# Fitting a nanobody to the active-site face of a thioredoxin

This site on a gammaproteobacterial thioredoxin posed a mixed chemical problem. It was made largely of loops, with a tryptophan, aliphatic side chains, charged groups and exposed backbone close together. A binder had to cover the nonpolar surface without leaving the polar groups stranded.

Target sequence: MGIDGERYISGDNMKSLLKFEADWCGPCQQLKPIVKQHISDHPDVVLDTVNVDDPQRADLVVEHGVRAIPTLVLLEDGEVKARHQSTLPAPQLDVFVSQ

Starting nanobody: QVQLQESGGGLVQAGGSLRLSCAASGIIIRNNPMAWYRQTPGKQRERIAIILSDGDTDYVDSVKGRFTISRDDAKNTMYLQMNSLIPEDTAVYYCNLRPELKFMAEFFWGRGTQVTVSS

Folding the sequences together gives this model.
């Protein structure tokens, strides 16, 4: 089968999950362990956790029009595939990320 | 429609005082967390004061003891009392409102009001 995943090549078919949250957000705390478990089970998905209060990430919050948290944005090759607003249980997260 | 409108900004001499107001419409502010942010040119917004749903407050060190966040539920308005102003306090000041729902929390921003502290 040839050489695979041990040598990285700048791959463009990466799934990324942006998770917008804040420390003061109760529903965000509910989602933390669910997303953590999902990422552990799916190492091909790159998690980027964005604190909406972080001044260094403010442009991302504006770019994605985030007005409620938690918000998940699914990216593939840098393009938005899907968005979900609110916390959600693990089976729904699995469906969301599989898109 | 939820709207936040800041007022009370302007030019003030160093050592002076200013009171900012944030009037809310389209939502009742009682028991909702709210905050003041500020932004200087070339920098991102910084949260400087917060008032929680239970009324507890917190501040960044640079304003602690000089600024006081408060709200008047009857007027549906939040305030920032700013004392002992220094030129480093010059910024656009933004009001922030954070209603919490069962499965998510919302957040809303005002348009900002300019505060300029001259030496």
């Amino acid at each position: 089968m040839g050489i695979d995943g041990e040598r990285y090549i700048s791959g463009d078919n990466m799934k990324s999950l942006l998770k917008f949250e804040a420390d003061w957000c109760g529903p965000c705390q509910q989602l933390k362990p669910i997303v953590k478990q999902h990422i552990s089970d799916h190492p091909d998905v790159v998690l980027d956790t964005v604190n909406v209060d972080d001044p260094q990430r403010a442009d991302l919050v504006v770019e994605h029009g985030v007005r409620a948290i938690p918000t998940l944005v699914l990216l593939e090759d840098g393009e938005v595939k899907a968005r979900h607003q609110s916390t959600l249980p693990a089976p729904q997260l699995d469906v969301f990320v599989s898109q | 429609q939820v709207q936040l409108q800041e007022s009370g900004g302007g030019l003030v001499q160093a050592g002076g005082s200013l009171r900012l107001s944030c009037a809310a419409s389209g939502i009742i502010i009682r028991n909702n967390p709210m905050a003041w942010y500020r932004q200087t040119p070339g920098k991102q917004r910084e949260r400087i004061a917060i008032i929680l749903s239970d009324g507890d407050t917190d501040y960044v060190d640079s304003v602690k003891g000089r600024f006081t966040i408060s709200r008047d539920d009857a007027k549906n308005t939040m305030y920032l009392q700013m004392n002992s102003l220094i030129p480093e306090d010059t910024a656009v000041y933004y009001c922030n409102l954070r209603p919490e729902l069962k499965f998510m929390a919302e957040f809303f921003w005002g348009r900002g009001t300019q505060v300029t502290v001259s030496s």

Structures and outcomes all came from a prediction model's assessment of each variant's interface, and nothing was measured. Residues are numbered sequentially along each chain, not by an antibody scheme.

At the start, the binder's CDR3 made most of the contacts. Its Phe103, Ala105 and Phe107 formed backbone hydrogen bonds with target Thr87, Ile69 and Arg67, respectively. Binder Arg98 and Ala105 lay against target Trp24, while target Asp53 made salt bridges with Arg98 and framework Arg47, plus a hydrogen bond with framework Tyr37. A script chose the swaps, making each design from the running best.

## Arg98 to Ala, Lys102 to Ile, Ala105 to Pro

These CDR3 swaps ranked far lower than the start and were dropped. The model could not place the variant reliably, so only the old contacts offered clues. Alanine could not replace Arg98's salt bridge to target Asp53, and proline lacked the backbone NH that Ala105 could offer target Ile69. Lys102 had only grazed target Pro27 and Gln30.

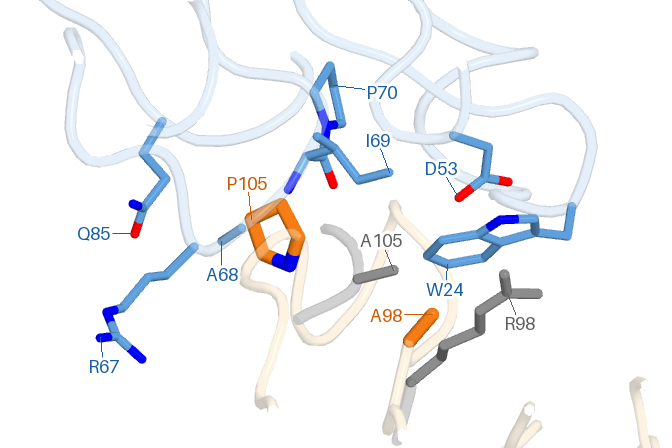
Ala105 to Pro and Arg98 to Ala, overlaid on the earlier pose near target Trp24, Asp53 and Ile69, with old side chains gray, new ones orange and target residues blue. The close-ups each come from a single predicted structure, whose polar contacts are dashed; the description keeps to bonds found in a majority of the models.

## Ala105 to Lys, Phe107 to Gln

The pair was computed to be highly unfavorable, again with no trustworthy pose, and the start remained the running best. Phe107 had covered a mostly nonpolar target patch including Val52, Val61, Val66 and Ile69. Glutamine probably suited it poorly, while lysine brought length and charge to the spot beside target Trp24.

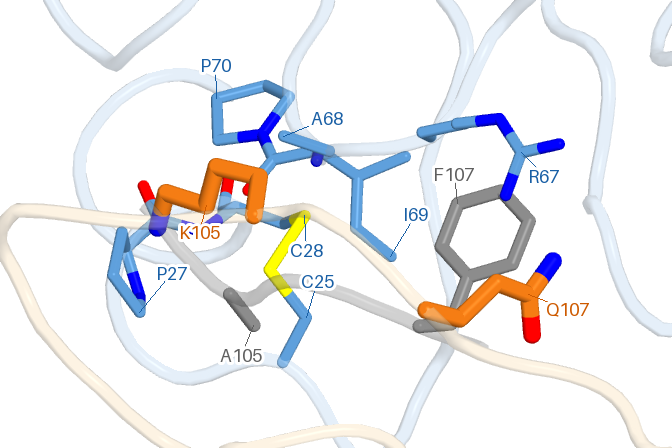
Phe107 to Gln and Ala105 to Lys, overlaid on the earlier pose near target Cys25, Arg67 and Ile69.

## Pro33 to Ile, Pro99 to Ala, Leu101 to Gly

This design ranked higher and became the running best. In CDR1, Pro33 had made no lasting contact, whereas isoleucine reached target Trp24, a natural partner for a branched hydrocarbon. Position 99 stayed off the target, and 101 still only brushed target Pro27.

Binder Glu100 gained a hydrogen bond to the backbone of target Gly26, perhaps because its new neighbors freed the loop. Tyr37 lost its bond to target Asp53, and Phe107 left target Val66 and Ala68. No one swap could be credited.

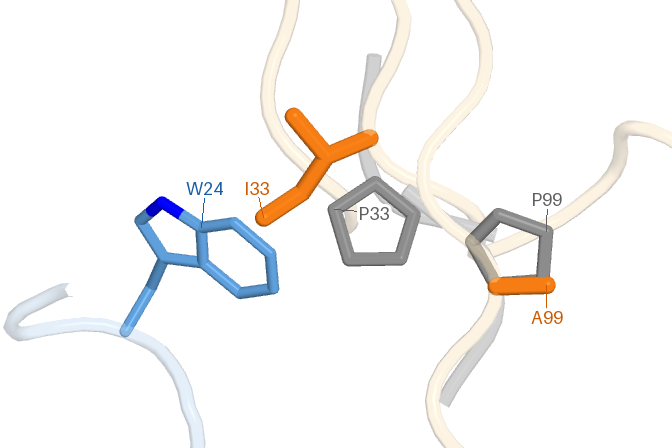
Pro33 to Ile and Pro99 to Ala, with target Trp24.

## Ile33 to Val, Gly101 to Ile

A steep drop in rank followed, and neither swap was kept. The contacts did not explain it: valine still met target Trp24, and position 101 still skimmed target Pro27. Possibly the loop needed glycine's flexibility.

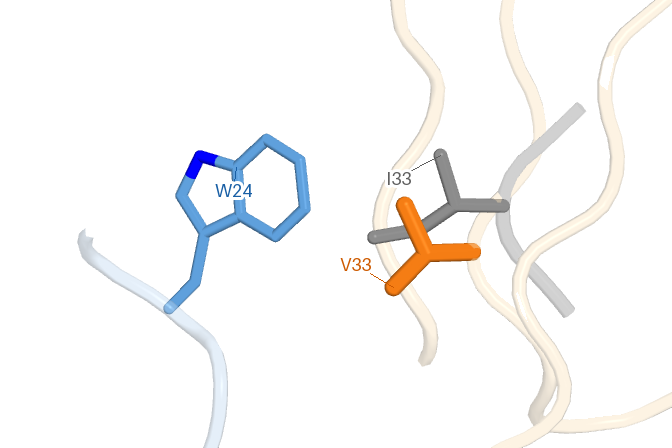
Ile33 to Val beside target Trp24.

## Glu100 to Arg, Phe103 to Leu, Phe107 to Thr

This combination ranked far below the running best, and its binding mode was uncertain. Arginine reversed the charge of a residue that had bonded to target Gly26 and rested on Pro27. Threonine offered much less surface to target Trp24, Val52 and Ile69 than Phe107 had. Leucine at 103 could in principle have preserved the backbone bond to target Thr87.

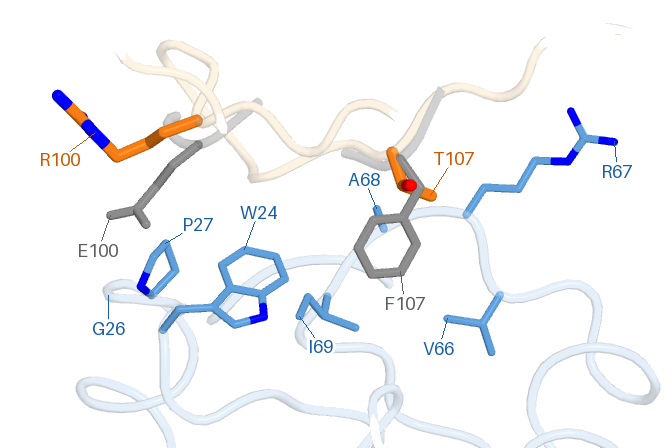
Glu100 to Arg and Phe107 to Thr, overlaid on the earlier pose near target Gly26, Pro27 and Ile69.

## Arg98 to Gly, Glu100 to Pro

Together these were computed to be strongly unfavorable. Gly98 lost the salt bridge to target Asp53 and most of the contact with Trp24, and Pro100 let go of target Gly26 and Pro27. Binder Tyr37 regained its bond to Asp53, which apparently could not compensate.

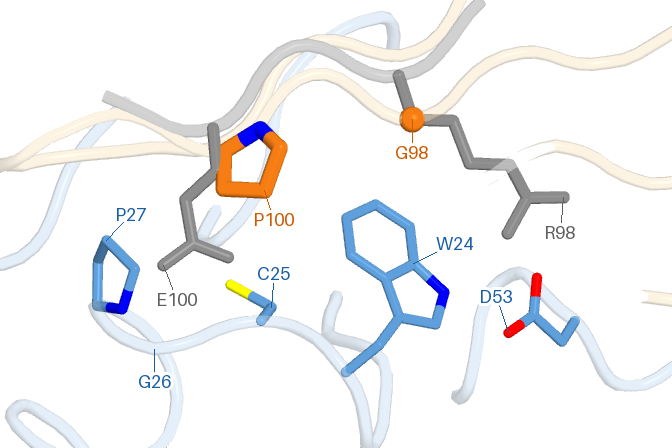
Glu100 to Pro and Arg98 to Gly, with target Trp24, Gly26, Pro27 and Asp53.

## Leu52 to Trp, Phe103 to Gln

The two swaps ranked higher and were carried forward. In CDR2, Leu52 had made no consistent contact, but the larger tryptophan reached target Trp24. Gln103 gave up phenylalanine's packing against target Thr87 yet kept the backbone bond. The added aromatic contact was a plausible source of the gain, though it was never tested alone.

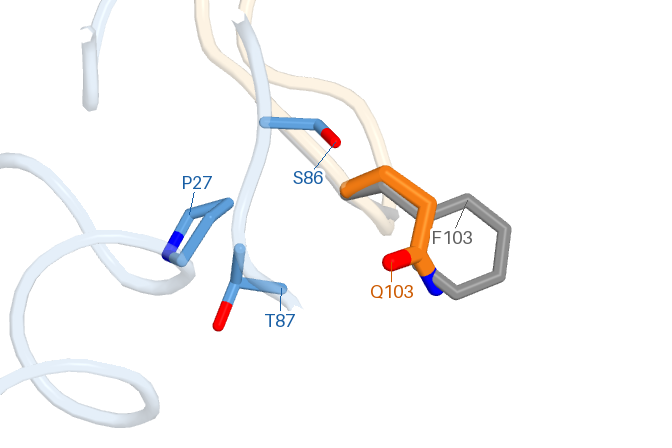
Phe103 to Gln near target Pro27, Ser86 and Thr87.

## Ala105 to Leu, Phe107 to Leu

This variant ranked much lower and was set aside. Leu105 retained alanine's contacts and added target Cys25. Leu107 held on to target Arg67 but lost Trp24, Val52 and Ile69. Both backbone bonds survived, so the trouble may have been side-chain fit, with crowding at 105 or thinner coverage at 107.

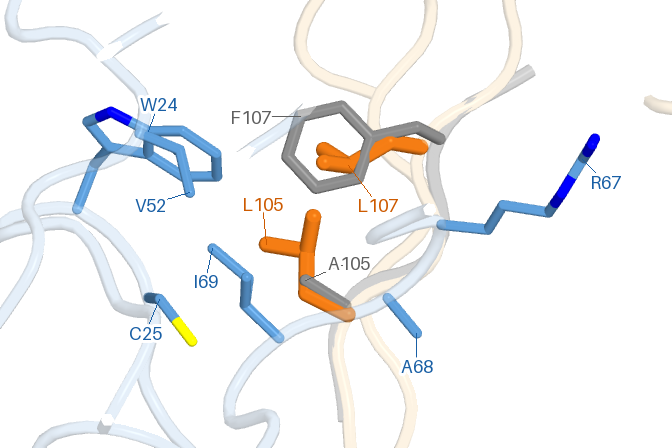
Ala105 to Leu and Phe107 to Leu, with target Trp24, Cys25, Val52 and Ile69.

## Lys102 to Val, Phe107 to Ala

The computed effect was sharply unfavorable. Val102, like lysine, hardly met target Pro27 and Gln30. Ala107 kept the backbone bond to target Arg67 but lost all of the ring's packing, suggesting that the bond alone was not enough.

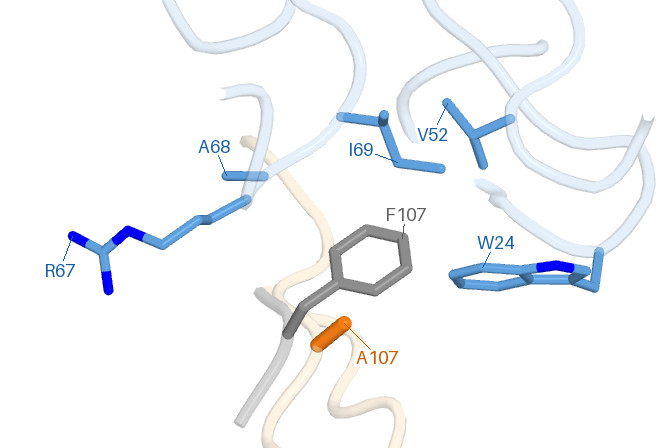
Phe107 to Ala near target Trp24, Val52, Arg67 and Ile69.

## Ala105 to Leu, Glu106 to Tyr

The running best stayed in place, as this design ranked far lower. Leu105 again added target Cys25, and Tyr106 settled against target Ala68, which glutamate had only brushed. Framework Gln44 gained a bond to the backbone of target Pro55, but Glu100 lost its bond to target Gly26. Leu105 had now appeared in two poor designs, hinting that its bulk strained the loop.

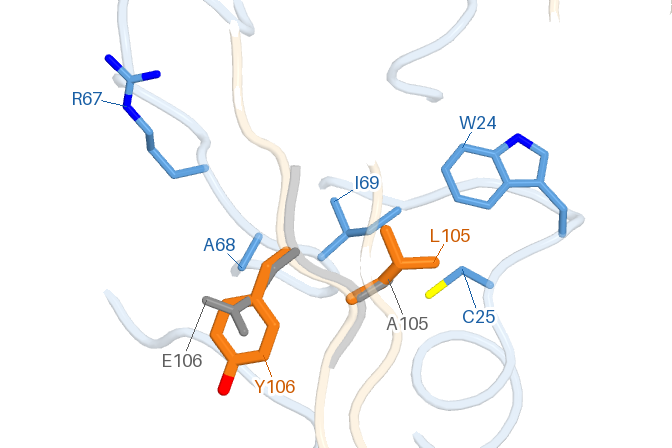
Ala105 to Leu and Glu106 to Tyr, with target Trp24, Cys25 and Ala68.

## Asp56 to Gly, Phe107 to Leu

This pair was computed to be favorable and became the running best. Position 56 in CDR2 had no stable target contact before or after. Leu107 lost target Val52 and Ile69 but stayed against Trp24 and Arg67, with its backbone bond intact. The contacts did not account for the gain. Still, leucine was evidently tolerated here, which shifted suspicion for the earlier double-leucine result toward position 105.

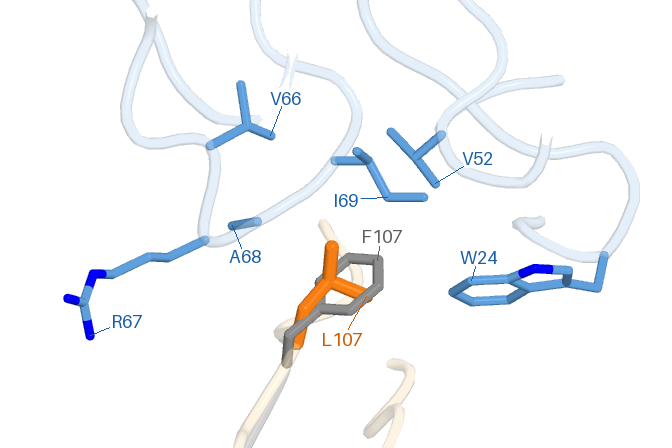
Phe107 to Leu near target Trp24, Val52, Arg67 and Ile69.

## Ile33 to Met, Ala105 to Glu

With both swaps, the design ranked far lower. Met33 no longer held target Trp24. Glu105 kept the backbone bond to target Ile69 but traded Trp24 for contact with Cys25 and Ile69, putting a charge against nonpolar groups. Binder Leu107 also left Trp24, and Glu100 lost target Gly26 and Pro27, suggesting a wider disturbance of the loop.

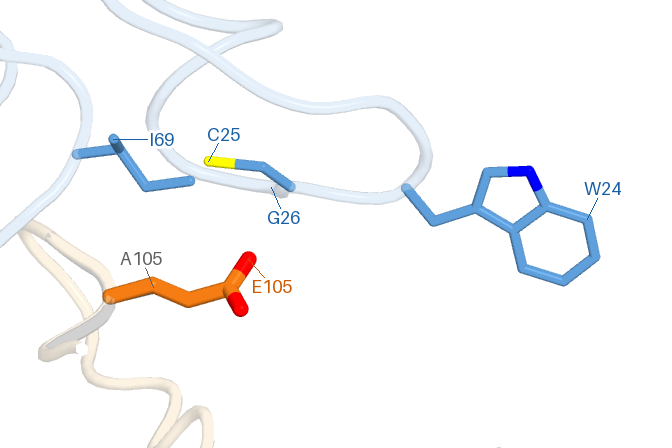
Ala105 to Glu, with target Trp24, Cys25, Gly26 and Ile69.

## Arg98 to Gly, Gly101 to Ile

These swaps were computed to be very unfavorable and were discarded. Gly98 again gave up the salt bridge to target Asp53 and nearly all contact with Trp24, while Ile101 stayed marginal at target Pro27. New framework contacts, Gln44 with target Asp59 and Arg47 with Asp53, did not rescue it. Each swap had featured in an earlier poor design, so either could have contributed.

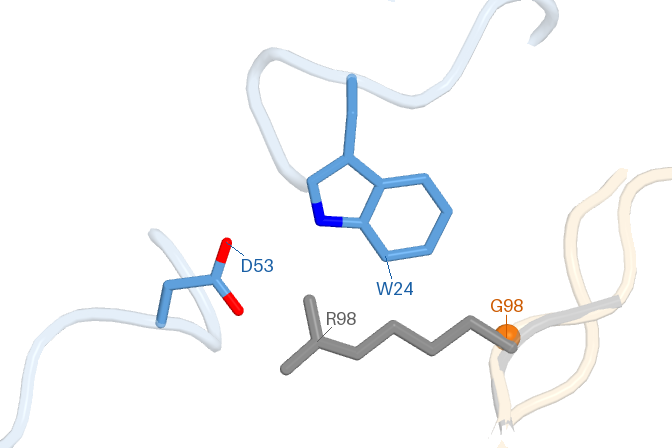
Arg98 to Gly beside target Trp24 and Asp53.

## Ile33 to Leu, Arg98 to Leu

The design fell well down the ranking. Leu98 still lay against target Trp24 but could not pair with Asp53, which picked up binder Tyr37 instead. Leu33 and Ala105 both lost Trp24. Since leucine and isoleucine are the same size, shape may have mattered at 33, although the missing salt bridge could also explain the result.

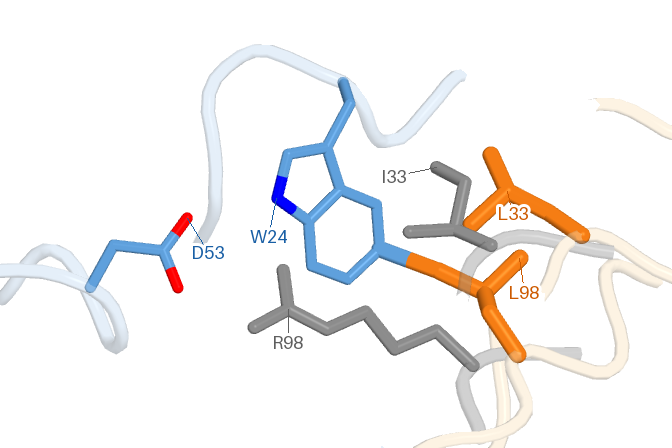
Arg98 to Leu and Ile33 to Leu, with target Trp24 and Asp53.

## Ile33 to Thr, Leu107 to Tyr

This pairing ranked far beneath the running best. Tyr107 reached target Val52 and Ile69 and added a hydrogen bond to the backbone of Val66. However, binder positions 33, 52 and 107 all lost target Trp24, and Arg47 lost its salt bridge to target Asp53. Framework Gln44 moved from target Ala58 to Pro55, suggesting that the whole binder had shifted.

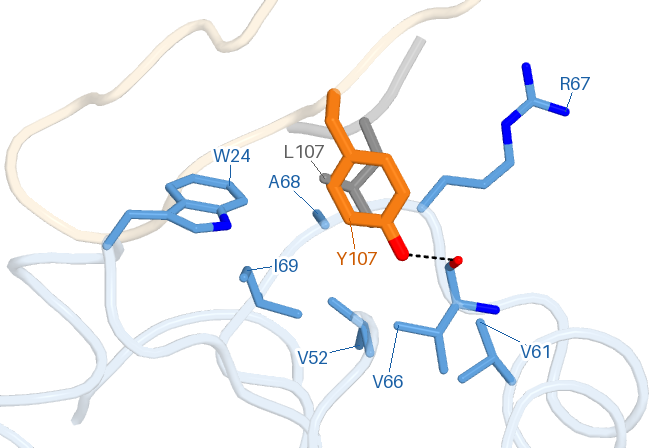
Leu107 to Tyr near target Trp24, Val52, Val66 and Ile69.

## Lys102 to Pro, Gln103 to Tyr, Met104 to Asn

The trio was computed to be strongly unfavorable and was not kept. Contacts changed little and gave no clear reason. Pro102 stayed peripheral, and Tyr103 kept the backbone bond to target Thr87. Asn104 still met target Ala68 and Ser86, replacing methionine's packing against Gln85 with a bond to its backbone. Proline may have constrained the loop, or asparagine may have covered too little surface.

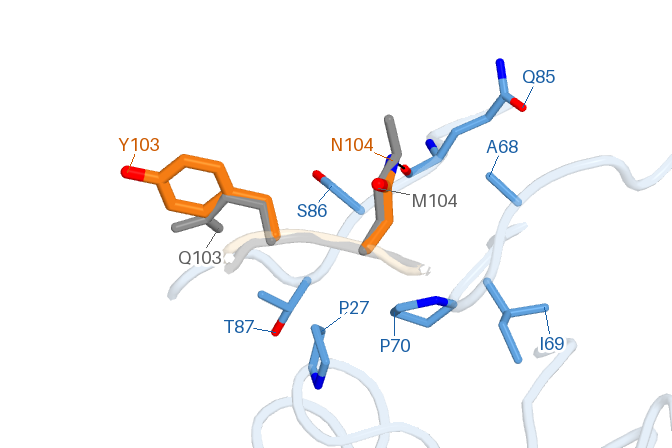
Met104 to Asn and Gln103 to Tyr, with target Ala68, Gln85, Ser86 and Thr87.

## The overall best design

The best design came from Asp56 to Gly and Phe107 to Leu, and it also carried Pro33 to Ile, Leu52 to Trp, Pro99 to Ala, Leu101 to Gly and Phe103 to Gln. It ranked far higher than the start, with a confidently predicted interface.

Final sequence: QVQLQESGGGLVQAGGSLRLSCAASGIIIRNNIMAWYRQTPGKQRERIAIIWSDGGTDYVDSVKGRFTISRDDAKNTMYLQMNSLIPEDTAVYYCNLRAEGKQMAELFWGRGTQVTVSS

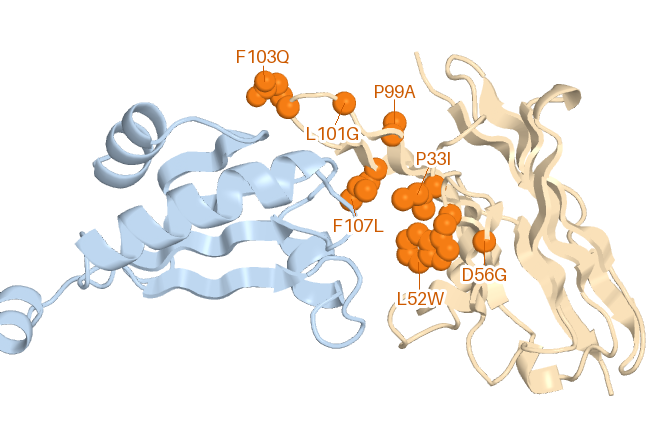
The final complex, with the target pale blue, the binder pale orange and side chains that differ from the start as orange spheres.

## What this target wanted from a binder

Because swaps always came in groups, these preferences were inferences. The predictions favored surrounding target Trp24 with binder Ile33, Trp52, Ala105, Leu107 and Arg98, while Arg98 and Arg47 paired with target Asp53. They also favored a CDR3 whose backbone bonded to target Thr87, Ile69 and Arg67 through positions 103, 105 and 107.

The preferred side chains were a small one at 105, a sizable hydrophobe such as leucine or phenylalanine at 107, and glutamate at 100 to meet target Gly26 and Pro27. Glycine at 101 and methionine at 104 belonged to the best design, on thinner evidence.

The predictions argued against removing Arg98, replacing Ile33, enlarging Ala105, or making 107 small or polar. Extra contacts elsewhere did not make up for losing the grip on target Trp24 and Asp53.